An arginine on a bacterial calcium-binding protein stands out at this site: the starting 65-residue minibinder pairs with its backbone, packs against its side chain and meets its charge.

Target: MQGLLEEMQQCKSVKACIDFALTDAYGEYEHASAWLTCIETMFGRFDRVRLMGEQVALQGFNLENELTVVVVCRKGKRRACIALDSVEFPDITPIEARWLKAWRKSSRGVA

Starting binder: QNVSYYKLIFDEDGSGKDYLEFIIDKNFKAVYVKVANFKHEKEIEEFLKKVLAGDKNVVKKFFSQ

This is the structural model for those sequences.
Amino acid sequence: MQGLLEEMQQCKSVKACIDFALTDAYGEYEHASAWLTCIETMFGRFDRVRLMGEQVALQGFNLENELTVVVVCRKGKRRACIALDSVEFPDITPIEARWLKAWRKSSRGVA
Amino acid sequence: QNVSYYKLIFDEDGSGKDYLEFIIDKNFKAVYVKVANFKHEKEIEEFLKKVLAGDKNVVKKFFSQ
């Protein structure tokens, strides 16, 4: 009955977030897809992000080369796909910060 | 690997034909660069030079134009 966002909000630790995200994900492509889904769900409320001190419009999230979670950013007619770890979300909540930390740990720890 | 991925898109219609793709390390040194030039060759070359020079503000400059 709970939606995905509500379930993600119940994860009380970084480890719980990673375990939840990667349930039934068994390879690097499944891991990347699972993280994209979680990131889109948790961070879909943002319409802007900061990039090197500049506010840019958040257009969405994607997978580059099926493996890299990127943020699609726009300002005026300019567009860019930027690594998720290179943007800052304004007024991020503790739960949202936990999910970003979980993504970082999972993504950088899987080599 | 503390590297950061960027793809700067120069085509106005989002067709994906004109872009500068690069990966930089924590010191802004380019470790990967790929260019697709269709209609924006001069502008892409301008930003490519900035990436190869290690310009710390290349993305900020891209969005300021």

All structures and outcomes here come from computation, not experiment. Substitutions are always in the binder, and the partners they touch are in the target.

## Design 1

N2->D changes a loop residue with no steady partner. Y5->K and I9->E alter the first strand, where Y5 touches target E64, V70 and A83, and I9 lies against R79. Is predicted binding better, worse or the same?

Worse. K5 and E9 form salt bridges with E64 and R79, but packing on V70 disappears, as does binder K7's bridge to E64. The new charge pairs may not repay those losses.

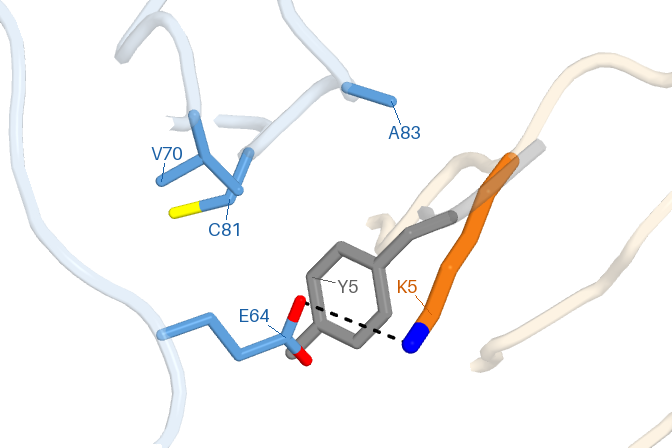
Y5->K with target E64, V70, C81 and A83 (old side chain gray, new orange, target blue). Here and below, any dashes link polar atoms that lie close in one sampled model; a bond that most other predictions lack is treated as absent in the text.

## Design 2

Y6->D replaces a strand ring resting on target I82, and D11->E lengthens a loop acid paired with R79. Does this weaken or strengthen predicted binding?

It weakens it greatly, leaving no reliable pose. A charge probably suits greasy I82 poorly, though either substitution could be responsible.

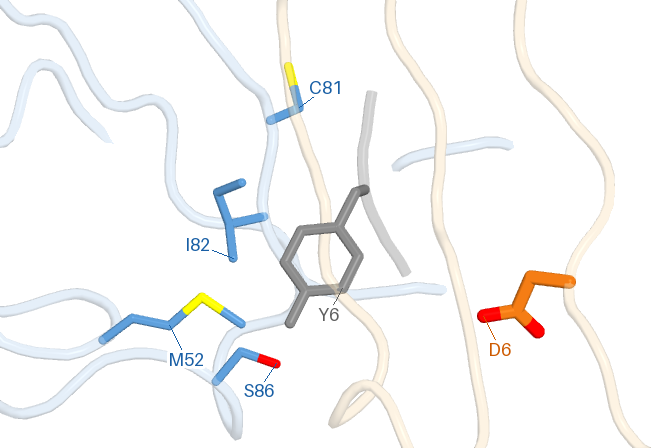
Y6->D overlaid on the earlier pose, near target M52, C81, I82 and S86.

## Design 3

K7->I and D11->W remove the charges that pair with target E64 and R79. F62->E replaces a second-helix ring lying against R78 and R79. Is binding predicted to weaken?

Yes, sharply, and the binder cannot be placed with confidence. Giving up salt bridges and aromatic packing together is a plausible cause.

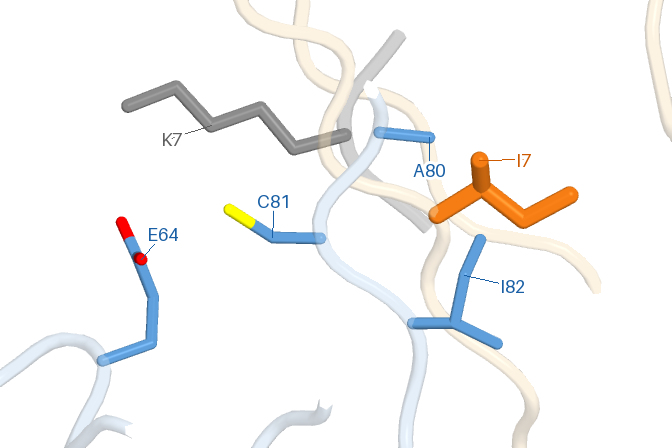
K7->I overlaid on the earlier pose, near target E64, A80, C81 and I82.

## Design 4

Y5->W enlarges the ring on target E64 and V70, G14->F fills out a loop glycine that grazes R79, and E43->Q neutralizes the first helix's partner for R78. Is this worth synthesizing for tighter binding?

Probably not; predicted binding is about unchanged. W5 spreads onto C81 and I82, F14 reaches V72 and R79, and Q43 hydrogen-bonds to R78. Added packing may offset the loss of Y5's hydrogen bond to E64 and E43's salt bridge.

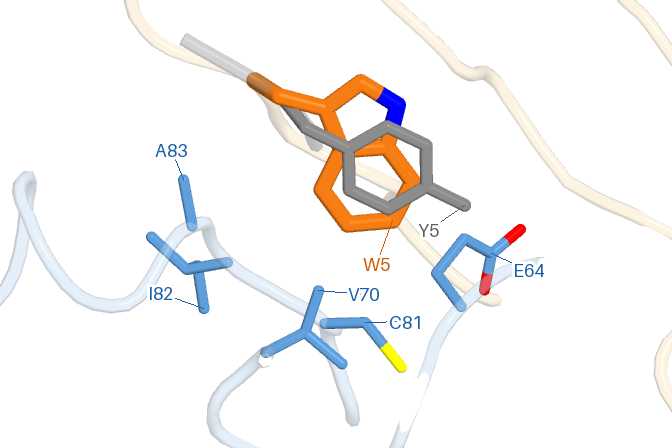
Y5->W with target E64, V70, C81, I82 and A83.

## Design 5

Y5->M replaces the ring on target E64 and V70, and F62->W enlarges the one against R78 and R79. Is the prediction a gain, a loss or neutral?

Roughly neutral. M5 and W62 preserve that packing, and W62 hydrogen-bonds to R79's backbone. Both positions appear to accept another large, mostly nonpolar side chain.

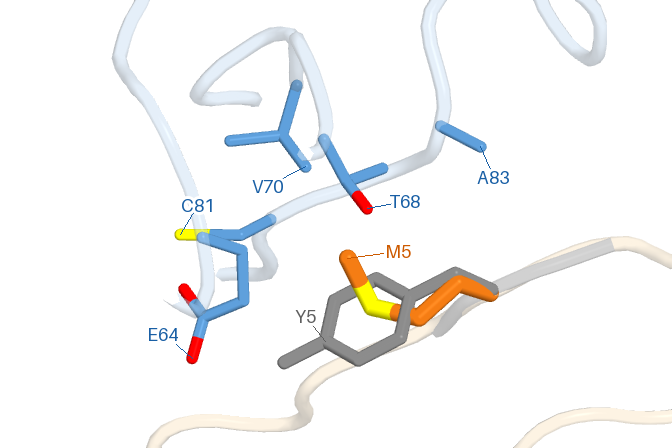
Y5->M with target E64, T68, V70, C81 and A83.

## Design 6

Along the first strand, S4->N changes the hydrogen-bond partner of target S86, Y6->E replaces the ring on I82, and L8->M alters a residue brushing R79 and A80. Is modelled binding better, worse or the same?

Far worse, with no dependable pose. As in design 2, an acid at position 6 is a suspect, but it is never tested alone.

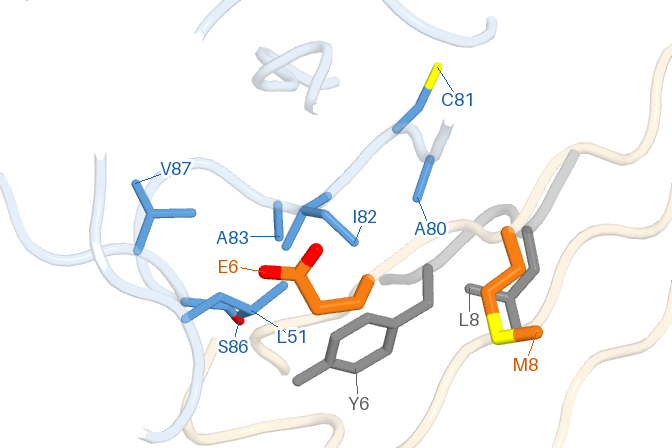
Y6->E and L8->M overlaid on the earlier pose, near target L51, A80, I82 and S86.

## Design 7

G16->D in a loop and A36->K in the third strand change residues with no steady target contact. Is binding expected to weaken or strengthen?

To strengthen, so this becomes the working design. D16 forms a salt bridge with target R79, and binder S15 gains a backbone hydrogen bond to the same arginine. K36 has no steady partner, making the loop the likelier source of the gain.

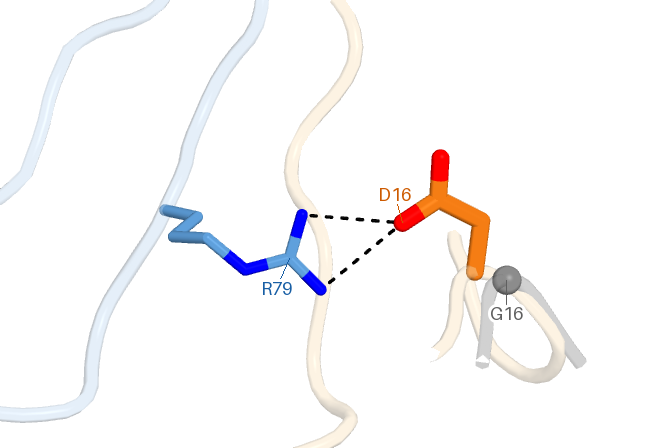
G16->D with target R79.

## Design 8

E12->K reverses a loop charge resting on target K77, and K60->L replaces a second-helix lysine that now only skims E54. Does predicted binding weaken?

Yes, greatly, and no credible pose emerges. Without one, contacts cannot explain the drop.

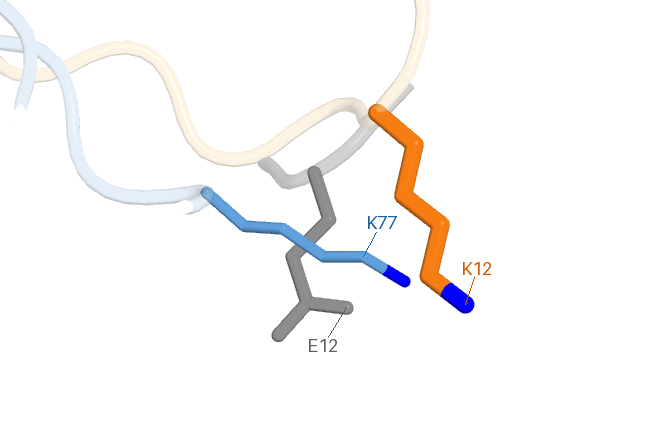
E12->K overlaid on the earlier pose, beside target K77.

## Design 9

E12->K, beside target K77, and K60->L, near E54, now come with K50->L, at a first-helix position with no steady partner. Is this one worth synthesizing?

Likely yes: predicted binding improves, and all three substitutions enter the working design. L60 packs on target L51, M52 and E54, a largely greasy patch suited to leucine, while binder Y6 and V59 leave M52. K12 stays on K77, close to the like charge of R78.

Only K50->L separates this from design 8, yet L50 makes no steady target contact. It may stabilize the binder's helix or fold, but the contacts do not say.

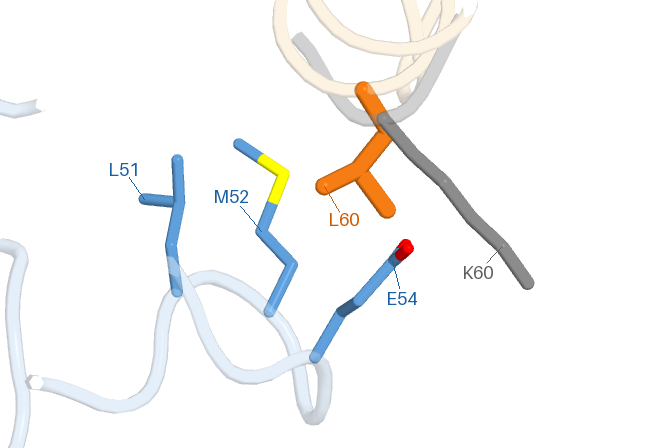
K60->L with target L51, M52 and E54.

## Design 10

K7->R changes the partner of target E64, L60->A trims the leucine on L51, M52 and E54, and F62->Q removes the ring against R78 and R79. Is the modelled result a gain, a loss or neutral?

A large loss, with the pose uncertain. R7 keeps the positive charge, so thinner packing from the second helix seems the likelier cause.

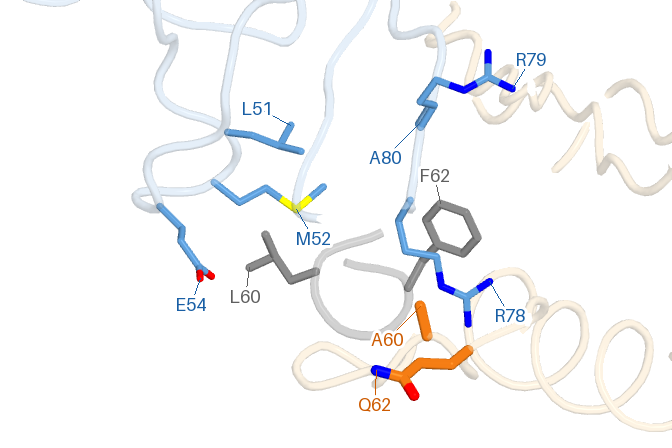
L60->A and F62->Q overlaid on the earlier pose, near target L51, M52, E54, R78 and R79.

## Design 11

S4->D charges the hydrogen-bond partner of target S86, and K12->W puts a ring where lysine meets K77. Is predicted binding better, worse or the same?

Much worse, and the model settles on no trustworthy pose. Either losing the small serine or adding loop bulk could be to blame.

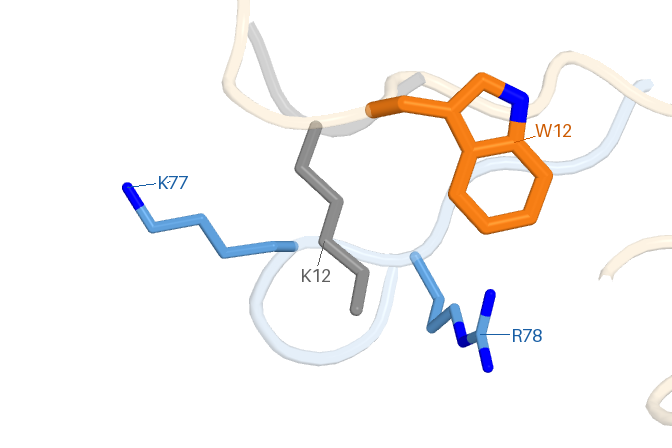
K12->W overlaid on the earlier pose, near target K77 and R78.

## Design 12

Y5->L replaces the ring on target E64 and V70, while K12->W and G14->Y add rings to loop positions touching K77 and grazing R79. Does computed binding weaken or strengthen?

It weakens greatly, and the binder shifts. L5 loses its packing and its backbone pairing with A83, bonding to S86 instead. Neither new ring finds a steady partner, and binder S15 and D16 release R79. Since M5 and F14 were tolerated earlier, W12, shared with design 11, is a reasonable suspect.

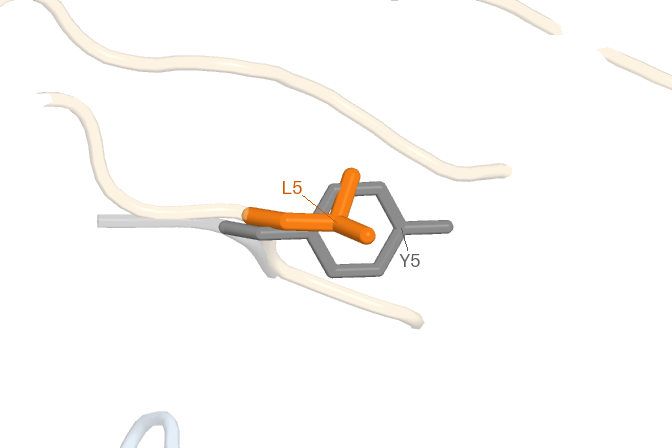
Y5->L, with the old binder overlaid on the new pose.

## Design 13

F10->K and K12->M alter loop residues brushing target R78 and resting on K77. F63->I shrinks a second-helix ring nestled among L51, V56, C73 to K75 and R78 to A80. Is binding expected to weaken?

Yes, severely, and no pose is convincing. Isoleucine probably cannot fill the space the ring occupies, though the loop changes may contribute.

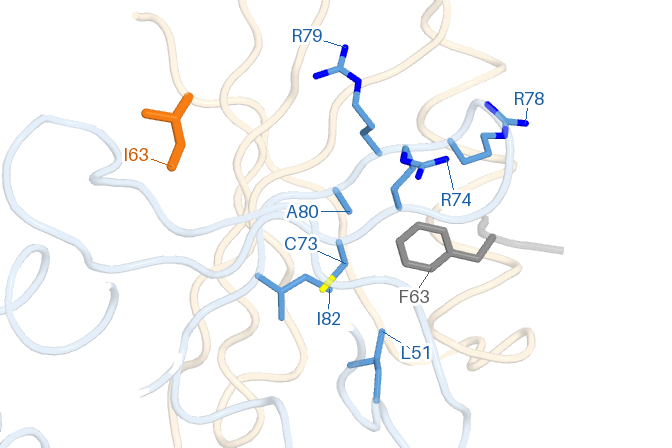
F63->I overlaid on the earlier pose, near target L51, C73, R78, A80 and I82.

## Design 14

E43->D shortens the acid paired with target R78, and K56->R changes a loop residue just reaching M52. Is this worth synthesizing for tighter binding?

No, it is predicted to bind far worse. D43 keeps the salt bridge, but R56 has no steady partner, binder K12 leaves K77, and F63 loses R79. These modest changes do not fully explain so large a drop.

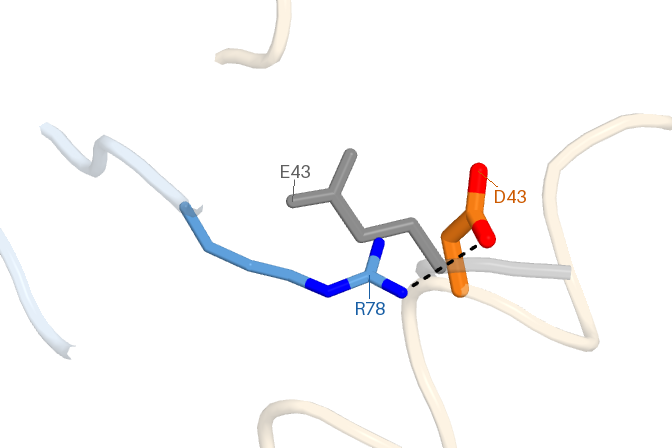
E43->D with target R78, the old binder overlaid on the new pose.

## Design 15

S4->N alters the partner of target S86, K7->L removes the charge facing E64, and F63->W enlarges the ring between L51, C73 and A80. Is the prediction a gain, a loss or neutral?

A heavy loss, without a reliable pose. Tryptophan may overfill the hollow, but the strand substitutions could matter as much.

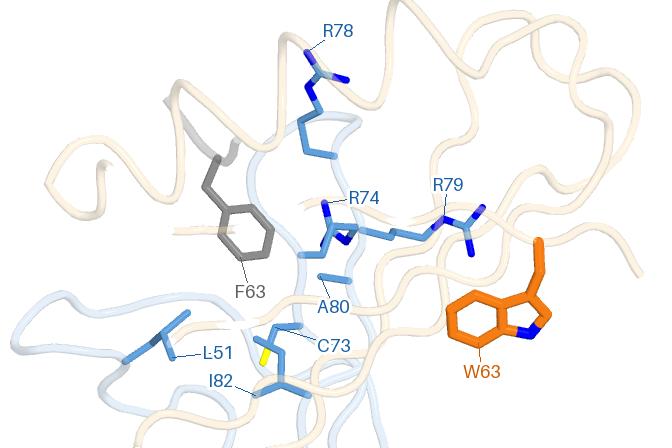
F63->W overlaid on the earlier pose, near target L51, C73, R78, A80 and I82.

## Design 16

Y5->H shrinks the ring on target E64 and V70, F10->G removes one skimming R78, and F62->L replaces the one against R78 and R79. Is computed binding better, worse or the same?

Far worse, with placement in doubt. Less packing and a floppier loop are both plausible causes.

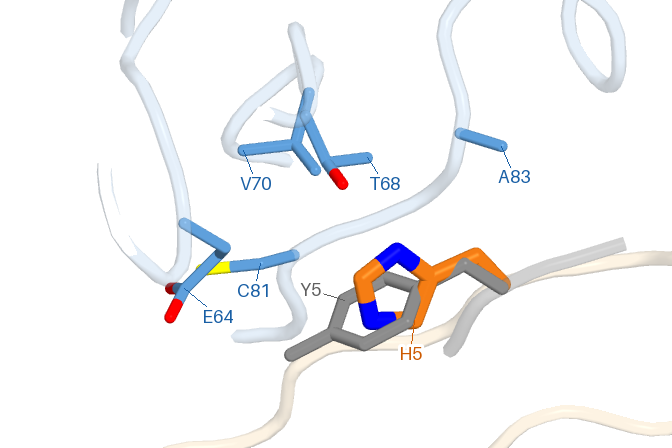
Y5->H overlaid on the earlier pose, near target E64, T68, V70, C81 and A83.

## Design 17

I9->L reshapes the strand residue against target R79, E21->A removes a second-strand acid near the like-charged E64, and L60->N makes the contact with L51, M52 and E54 polar. Does predicted binding weaken or strengthen?

It weakens greatly, and no firm pose is found. Any relief of repulsion may be outweighed by lost packing at position 60 or 9.

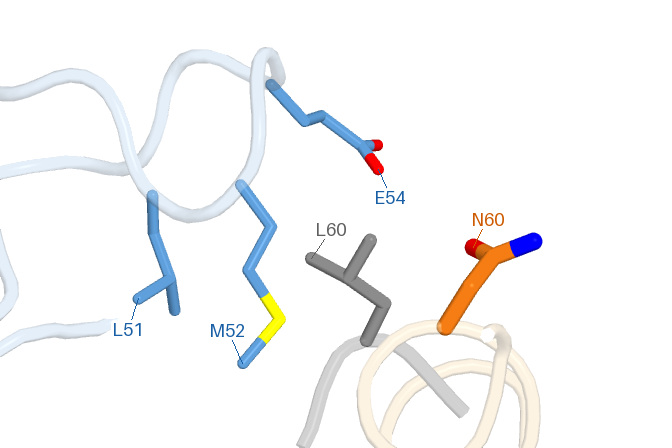
L60->N overlaid on the earlier pose, near target L51, M52 and E54.

## What the target wants

Design 9 is the best overall. It carries E12->K, G16->D, A36->K, K50->L and K60->L, and is predicted to bind far better than the start, with a confidently modelled interface.

Final binder: QNVSYYKLIFDKDGSDKDYLEFIIDKNFKAVYVKVKNFKHEKEIEEFLKLVLAGDKNVVLKFFSQ

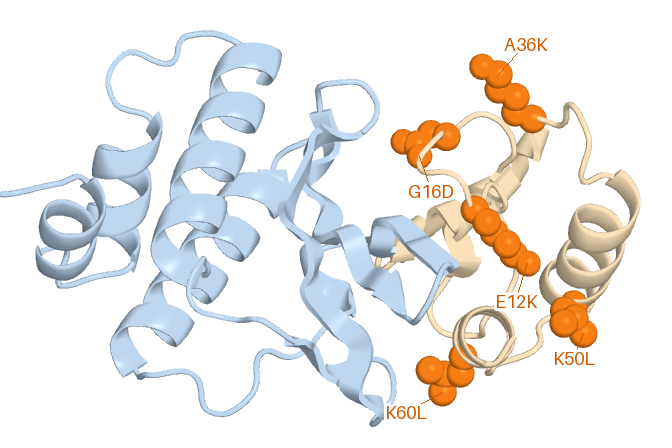
The final complex, with target pale blue, binder pale orange and substituted side chains as orange spheres.

The predictions favor a binder strand whose positions 5, 7 and 9 pair backbones with target A83, C81 and R79. Along it, they favor serine at 4 for S86, a large, mostly nonpolar residue at 5 for V70, tyrosine at 6 for I82, lysine at 7 for E64 and isoleucine at 9 for R79. Aspartate at 16 and glutamate at 43 meet the charges of target R79 and R78.

In the binder's second helix, they favor an aromatic at 62 against those arginines, phenylalanine at 63 in the neighboring hollow, and leucine at 60 on L51 and M52, provided leucine at 50 accompanies the K12 and L60 pair.

They disfavor acids at 6, tryptophan at 12, resizing F63, and trading packing for polar groups. Every design changes several residues at once, so these single-position preferences remain inferences.